Scientist: What surface does the binder cover on this target, a DUF1798 family protein?

Colleague: A patch of helices and neighbouring loops, with both nonpolar and charged side chains. Every structure and outcome here comes from computation, not from measurement.

Scientist: The target sequence is: MLQQCIESLMNDIIRIEHYFKASKDGQQFNFVMDIQPFTEKVDKHLSMLENYKVQVISLPLMNEKKYQLMIAHIKDLSVSCFFSKTSKKVFIDQFKAVKHELHYLNRMINT

The starting nanobody is: QVQLQESGGGLVQPGGSLRLSCAASGTTFRSPLLGWYRQAPGKERELVASILLDGDADYAESVEGRFTISRDNVKNTLYLQMNSLKPEDTAMYYCRDFNHRSWGQGTQVTVSS

Backbone model:
């Protein structure tokens, strides 16, 4: 269901924020043990959301361009969060945009 | 959108060397994680090597000590130096930008038996 897809992605961005804070605090992450499994999980959730794309882009204040941008930001964040060299400003801007859009979608599907 | 183009594949004898290149266009190679994958006929695509923005690299066991991944962030180019090539290295080699989930079209490497 669309609601489950949105909840899964909201949980993913919570983990993304956690990883970003940990990486800025000096934690090192391993590609095979940490990064790859997480990004594969996020990509599964994004593929599930794709089944509902027509419904999502039909919502008020949504369109194809905004949808694709949200997807692109989630993909980039899911990798960038693991590296201390990631720009804080760029990360926070993308994170806030994704968080805002996921919360909007969550609110709209509960009407 | 990132577009990736591999080159440098070809036919080589066992024990030989090749250097693969991957050029990026559309955006700069600012992605933290890049890599090379390969796919032999009838097999799944497998990770060969990965490299971070600062040059820190990891390798599959089957190629460690023989292959070297590197990146030139000014030229927007990723490289794979392949030495001591074996017939089992025969595959289509693909460049990967992991942040954008982008693939190149591939370049064929054939190591003659």
């Amino acid at each position: 269901m669309l609601q489950q897809c949105i909840e899964s992605l909201m949980n993913d961005i919570i983990r993304i924020e956690h990883y970003f804070k940990a990486s800025k605090d000096g934690q090192q992450f391993n590609f095979v043990m940490d990064i790859q499994p997480f990004t594969e999980k996020v990509d599964k959730h994004l593929s599930m959301l794709e089944n509902y794309k027509v419904q999502v882009i039909s919502l008020p204040l949504m369109n194809e361009k905004k949808y694709q941008l949200m997807i692109a930001h989630i993909k980039d964040l899911s990798v960038s969060c693991f590296f201390s060299k990631t720009s804080k400003k760029v990360f926070i801007d993308q994170f806030k945009a994704v968080k805002h859009e996921l919360h909007y979608l969550n609110r709209m599907i509960n009407t | 959108q990132v577009q990736l183009q591999e080159s440098g594949g070809g036919l080589v004898q066992p024990g030989g060397s090749l250097r693969l290149s991957c050029a990026a266009s559309g955006t700069t190679f600012r992605s933290p994680l890049l890599g090379w994958y390969r796919q032999a006929p009838g097999k799944e695509r497998e990770l060969v090597a990965s490299i971070l923005l600062d040059g820190d690299a990891d390798y599959a066991e089957s190629v460690e000590g023989r292959f070297t991944i590197s990146r030139d962030n000014v030229k927007n180019t990723l490289y794979l130096q392949m030495n001591s090539l074996k017939p089992e290295d025969t595959a289509m080699y693909y460049c990967r930008d992991f942040n954008h989930r982008s693939w190149g079209q591939g370049t064929q490497v054939t190591v003659s038996s």

I number each chain sequentially, without an antibody scheme. Replacements are always in the binder, and the template is the best design so far. Where does P32→Y, in CDR1, land relative to the start?

Colleague: The start has no reliable pose, so P32 has no known partners. The variant is predicted to be on par. It also fails to settle on the target, and the start remains the template.

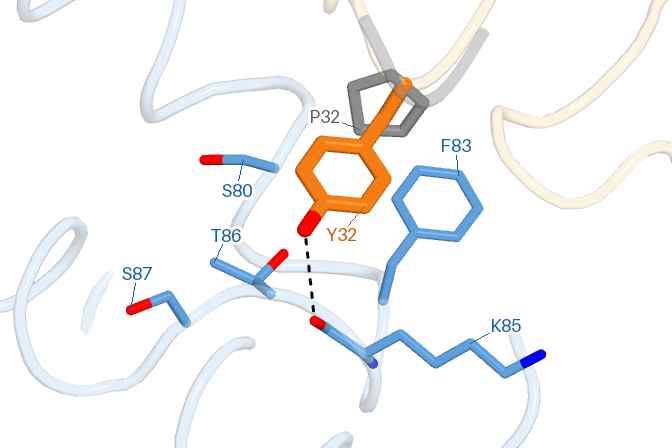
P32→Y near target S80, F83 and T86, with the old side chain gray, the new one orange and target residues blue. In every panel, a dashed line is a polar contact in that particular model; the description keeps to bonds found in a majority of the models.

Scientist: Does P32→Y together with D58→Y, in CDR2, hurt or help?

Colleague: Neither old residue has defined contacts. The pair helps predicted binding and becomes the template. A pose emerges, with Y32 against target S80, F83 and T86, and Y58 against target V32. Since Y32 alone makes no difference, position 58 probably matters, through gaining a ring, losing a charge or both.

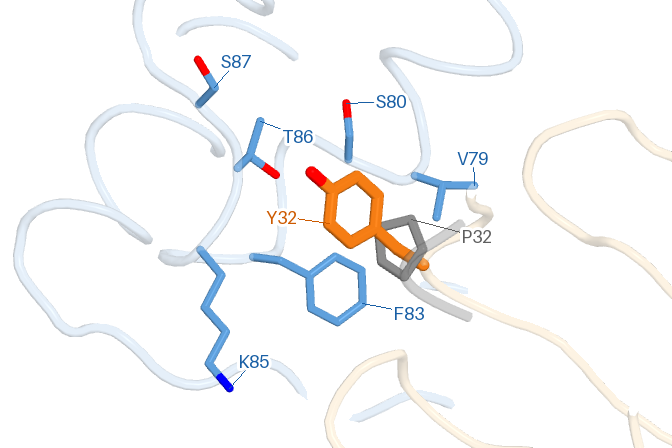
P32→Y with target V79, S80, F83, K85 and T86.

Scientist: Which way does binding move with R101→E, in CDR3?

Colleague: R101 forms a salt bridge with target D43, lies against K75, and hydrogen-bonds to the K75 backbone and to S78. Predicted binding moves sharply downward, and no dependable pose remains. Glutamate would face D43 with a like charge and cannot donate those hydrogen bonds, which probably explains the loss.

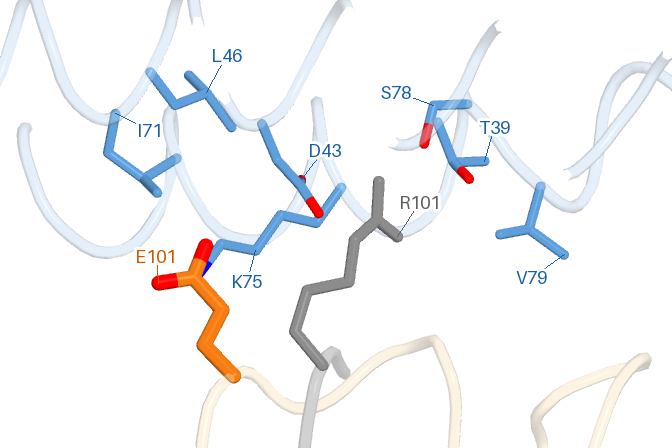
R101→E laid onto the earlier design's pose, with target D43, K75 and S78.

Scientist: Suppose N99→V goes into CDR3. What happens?

Colleague: N99 hydrogen-bonds to target D76 and rests on V79. Predicted binding decreases, and the pose becomes uncertain. Valine might suit V79, but it offers D76 no hydrogen bond, so the amide seems to matter.

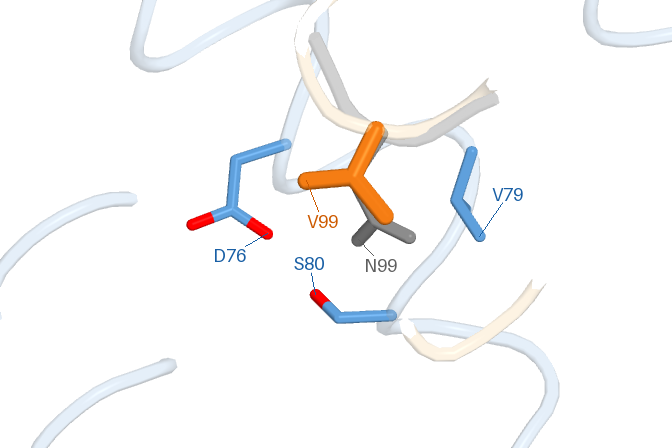
N99→V with target D76, V79 and S80.

Scientist: Does F98→P, next door, impair binding?

Colleague: F98 packs against target F31. Yes, predicted binding is badly impaired, with no reliable pose. Proline removes the aromatic contact and constrains the CDR3 backbone, and either could be responsible.

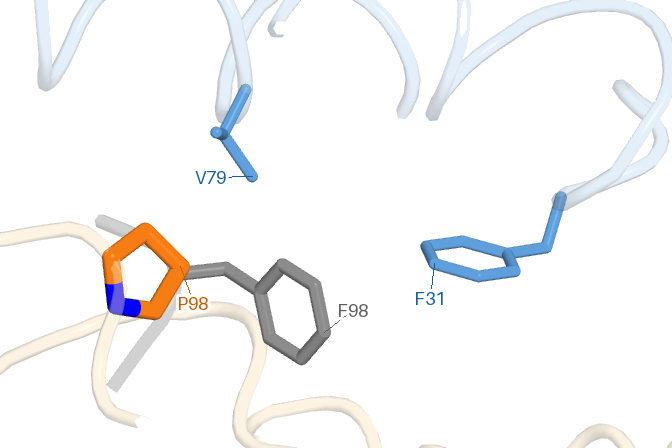
F98→P with target F31 and V79.

Scientist: Where does Y32→P with Y58→N land?

Colleague: Y32 covers target S80, F83 and T86, while Y58 touches V32. The variant is predicted to be level with the template, which stays. P32 still reaches target F83, N58 has no lasting contact, and binder N99 gains a hydrogen bond to target S80. So the tyrosines are dispensable as a pair here. This variant differs from the start only by asparagine for aspartate at 58, suggesting that shedding that charge contributes to the earlier gain.

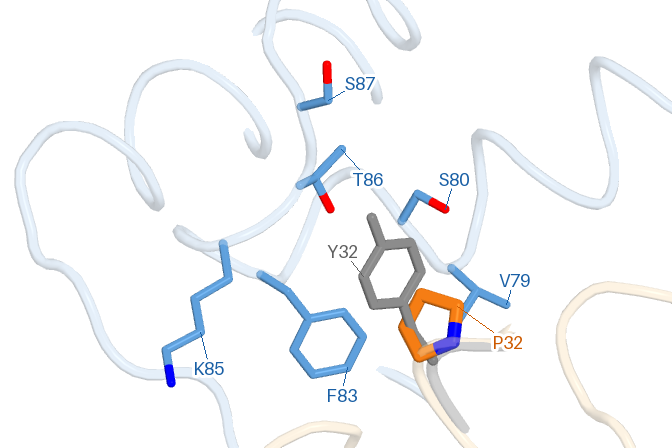
Y32→P with target S80, F83 and T86.

Scientist: Does Y58→L alone hurt or help?

Colleague: It replaces the ring lying on target V32, and it hurts predicted binding. The pose is no longer dependable. Being uncharged or nonpolar is evidently not enough here, though the contacts don't explain why asparagine alongside P32 fares better.

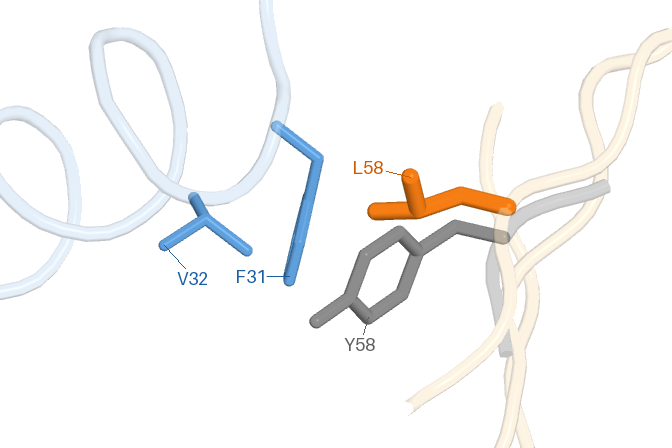
Y58→L with target F31 and V32.

Scientist: In which direction does L52→G, in CDR2, take binding?

Colleague: L52 packs against target F83. Predicted binding goes strongly upward, and this becomes the template. G52 only grazes F83, but binder L33 now packs on that ring, while binder S50 and Y58 gain contact with target F31. The leucine probably stands in the way, and removing it lets its neighbours fit around both phenylalanines.

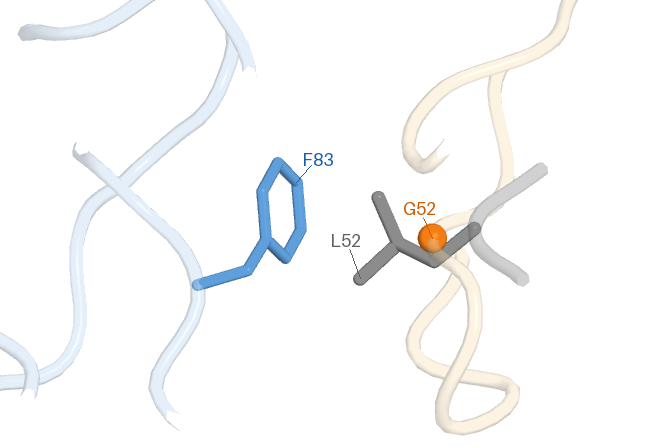
L52→G with target F83.

Scientist: Say T28→N in CDR1 goes in with G55→D and A57→T in CDR2. What happens?

Colleague: None of the old residues has a steady target contact. Predicted binding stays put, so the template does too. The new side chains also make no steady contact, and although binder L53 gains packing on target F83, that brings no clear benefit.

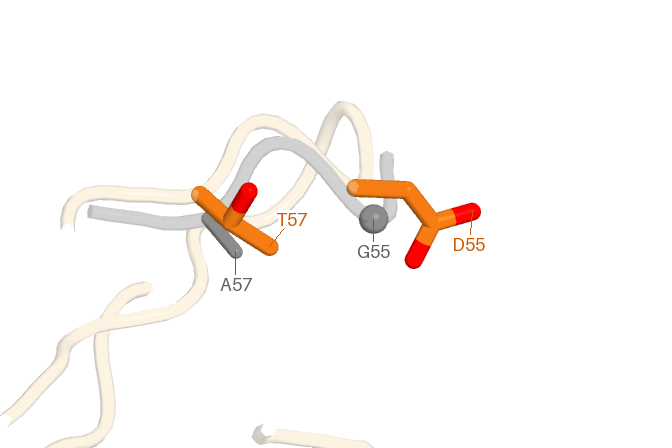
G55→D and A57→T, with no target residue close enough to draw.

Scientist: Does S31→L, in CDR1, impair binding?

Colleague: S31 has no stable partner on the target. No, predicted binding is left intact. Leucine finds no partner either, which probably explains the indifference, and the template is unchanged.

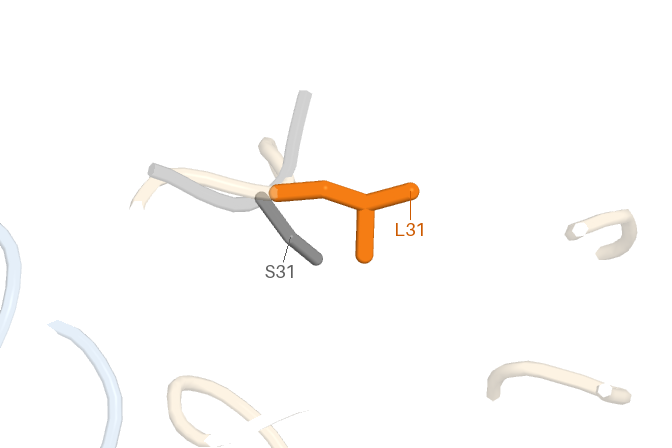
S31→L, with no target residue near enough to show.

Scientist: Where does the combination of Y32→F, G52→T and Y58→S land?

Colleague: Y32 sits on target S80, F83 and T86, G52 brushes F83, and Y58 lies on F31 and V32. The prediction puts it below the template. F32 keeps those partners and adds target K85, T52 packs on F83, and binder D54 gains a salt bridge to K85. However, S58 loses its contacts, and binder S50 leaves target F31. Poorer coverage of F31 may outweigh the gains, but no single replacement can be blamed.

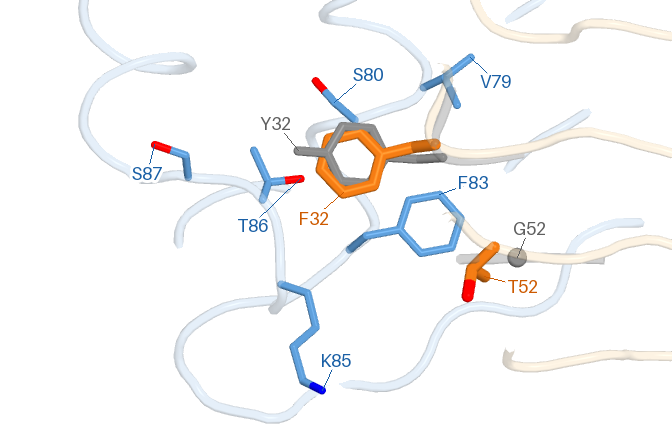
Y32→F and G52→T with target S80, F83, K85 and T86.

Scientist: Do T28→N, S31→L and G55→D together hurt or help?

Colleague: All three old residues lack steady target contacts. The set helps predicted binding and becomes the template. N28 and L31 still have no stable partners, while D55 just reaches target K85. Binder L53 now packs on target F83 and K85, and binder D54 stops packing on K85. A better seated CDR2 may be the reason. Each replacement has appeared in a neutral variant, so this result credits none individually.

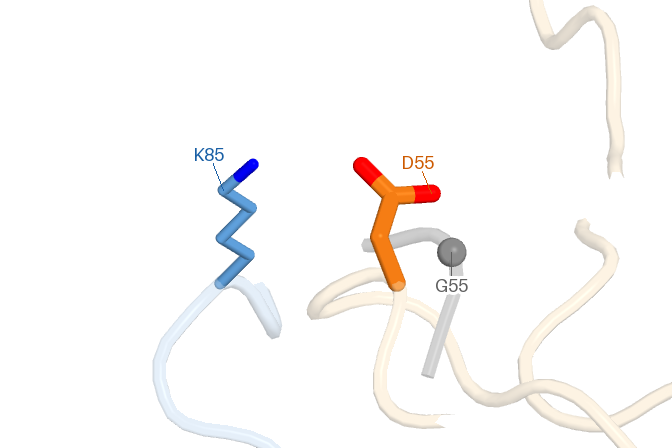
G55→D with target K85.

Scientist: Which way does binding go with L53→I and Y58→D?

Colleague: L53 rests on target F83 and K85, and Y58 on F31 and V32. Predicted binding goes steeply downward. I53 keeps the same partners, but D58 only skims target N30 and F31. A short, charged side chain is probably a poor substitute for a ring over that nonpolar patch, though isoleucine could share the blame.

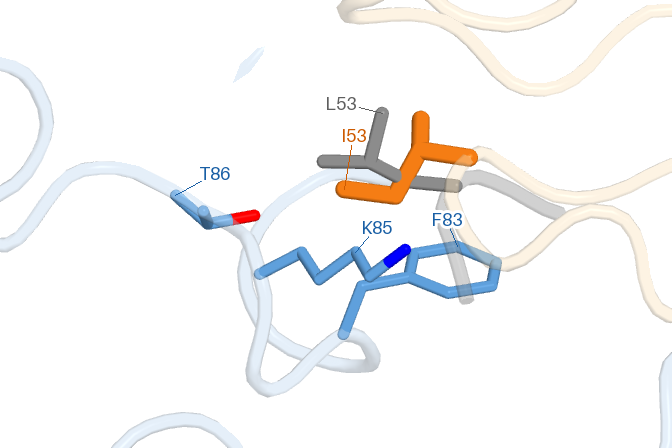
L53→I with target F83, K85 and T86.

Scientist: Suppose we combine L33→F, G52→M and N99→K. What happens?

Colleague: L33 nestles among target F31, V79 and F83. G52 grazes F83, and N99 bonds to target D76 while touching V79. Predicted binding decreases greatly, with no trustworthy pose. All three side chains grow, so crowding is plausible, even though lysine might have complemented D76. Their separate effects are unknown.

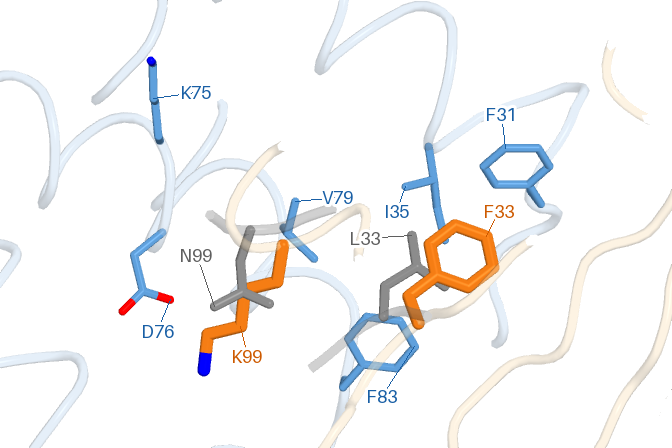
L33→F and N99→K with target F31, D76, V79 and F83.

Scientist: Does Y58→D by itself impair binding?

Colleague: Again, Y58 covers target F31 and V32. Yes, predicted binding is impaired. D58 hardly touches either, consistent with aspartate suiting this patch poorly. The loss is smaller than with L53→I included, so isoleucine apparently adds a cost that its contacts don't explain.

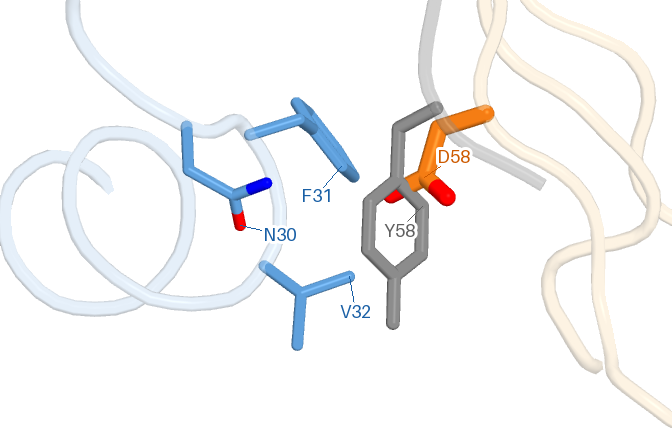
Y58→D with target N30, F31 and V32.

Scientist: Where does D55→A land?

Colleague: D55 makes only glancing contact with target K85. The variant is predicted to fall below the template. A55 has no steady contact, and binder D54 returns to packing on K85. So D55 contributes in this setting, perhaps by attracting the lysine or by shaping the loop.

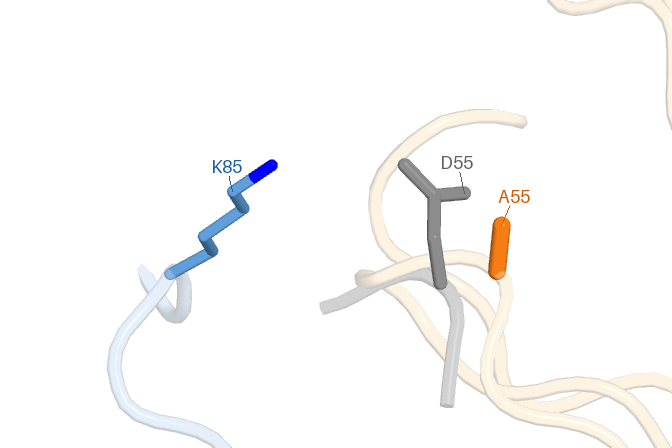
D55→A with target K85.

Scientist: Does S50→L with G52→W hurt or help?

Colleague: S50 lies against target F31, and G52 brushes F83. The pair hurts predicted binding severely. L50 keeps F31 and W52 reaches both phenylalanines, but binder L53 loses target F83 and K85, and binder Y58 loses F31. The added bulk seems to push useful neighbours away, although the two replacements can't be separated.

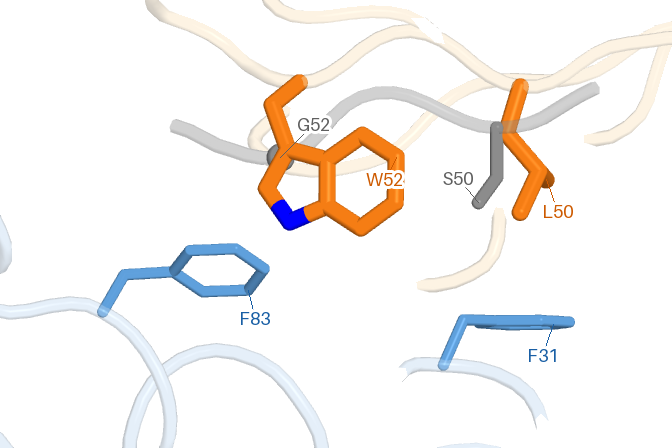
G52→W and S50→L with target F31 and F83.

Scientist: Which design is best overall?

Colleague: The template carrying T28→N, S31→L, P32→Y, L52→G, G55→D and D58→Y. It has a confidently modelled interface and is predicted to bind far better than the start.

Its sequence is: QVQLQESGGGLVQPGGSLRLSCAASGTNFRLYLLGWYRQAPGKERELVASIGLDDDAYYAESVEGRFTISRDNVKNTLYLQMNSLKPEDTAMYYCRDFNHRSWGQGTQVTVSS

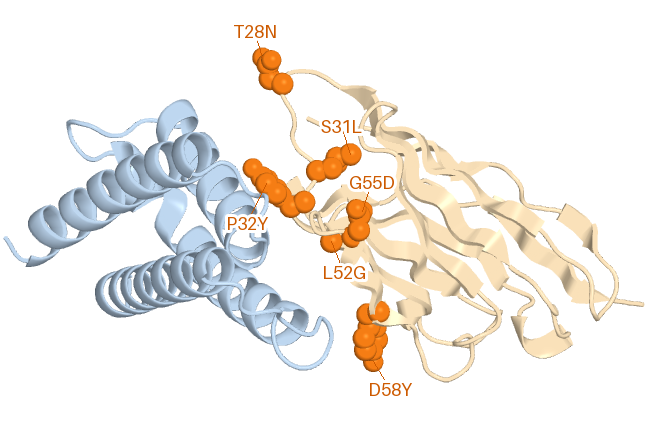
The final complex, with the target pale blue, the binder pale orange and side chains that differ from the start as orange spheres.

Scientist: What does this target want from a binder?

Colleague: The predictions favor close packing around its two phenylalanines. Target F31 is covered by binder L33, L47, S50, Y58 and F98, and target F83 by binder Y32, L33, L53 and D54. Glycine at 52 appears to make room for that fit. Keep phenylalanine at 98 and preferably leucine at 53. Tyrosine at 58 outperforms leucine and aspartate, while position 32 seems more forgiving.

They also favor matched polar partners: arginine at 101 for target D43, K75 and S78, asparagine at 99 for target D76, and aspartate at 55 near target K85. In the final model, binder D54 hydrogen-bonds to target S84 and the K85 backbone, and binder R30 touches target V90, though neither is varied.

Avoid acidic residues at 58 and 101, valine at 99, proline at 98, and extra bulk at or around 52. On this surface, a side chain that gains contacts can cost its neighbours theirs.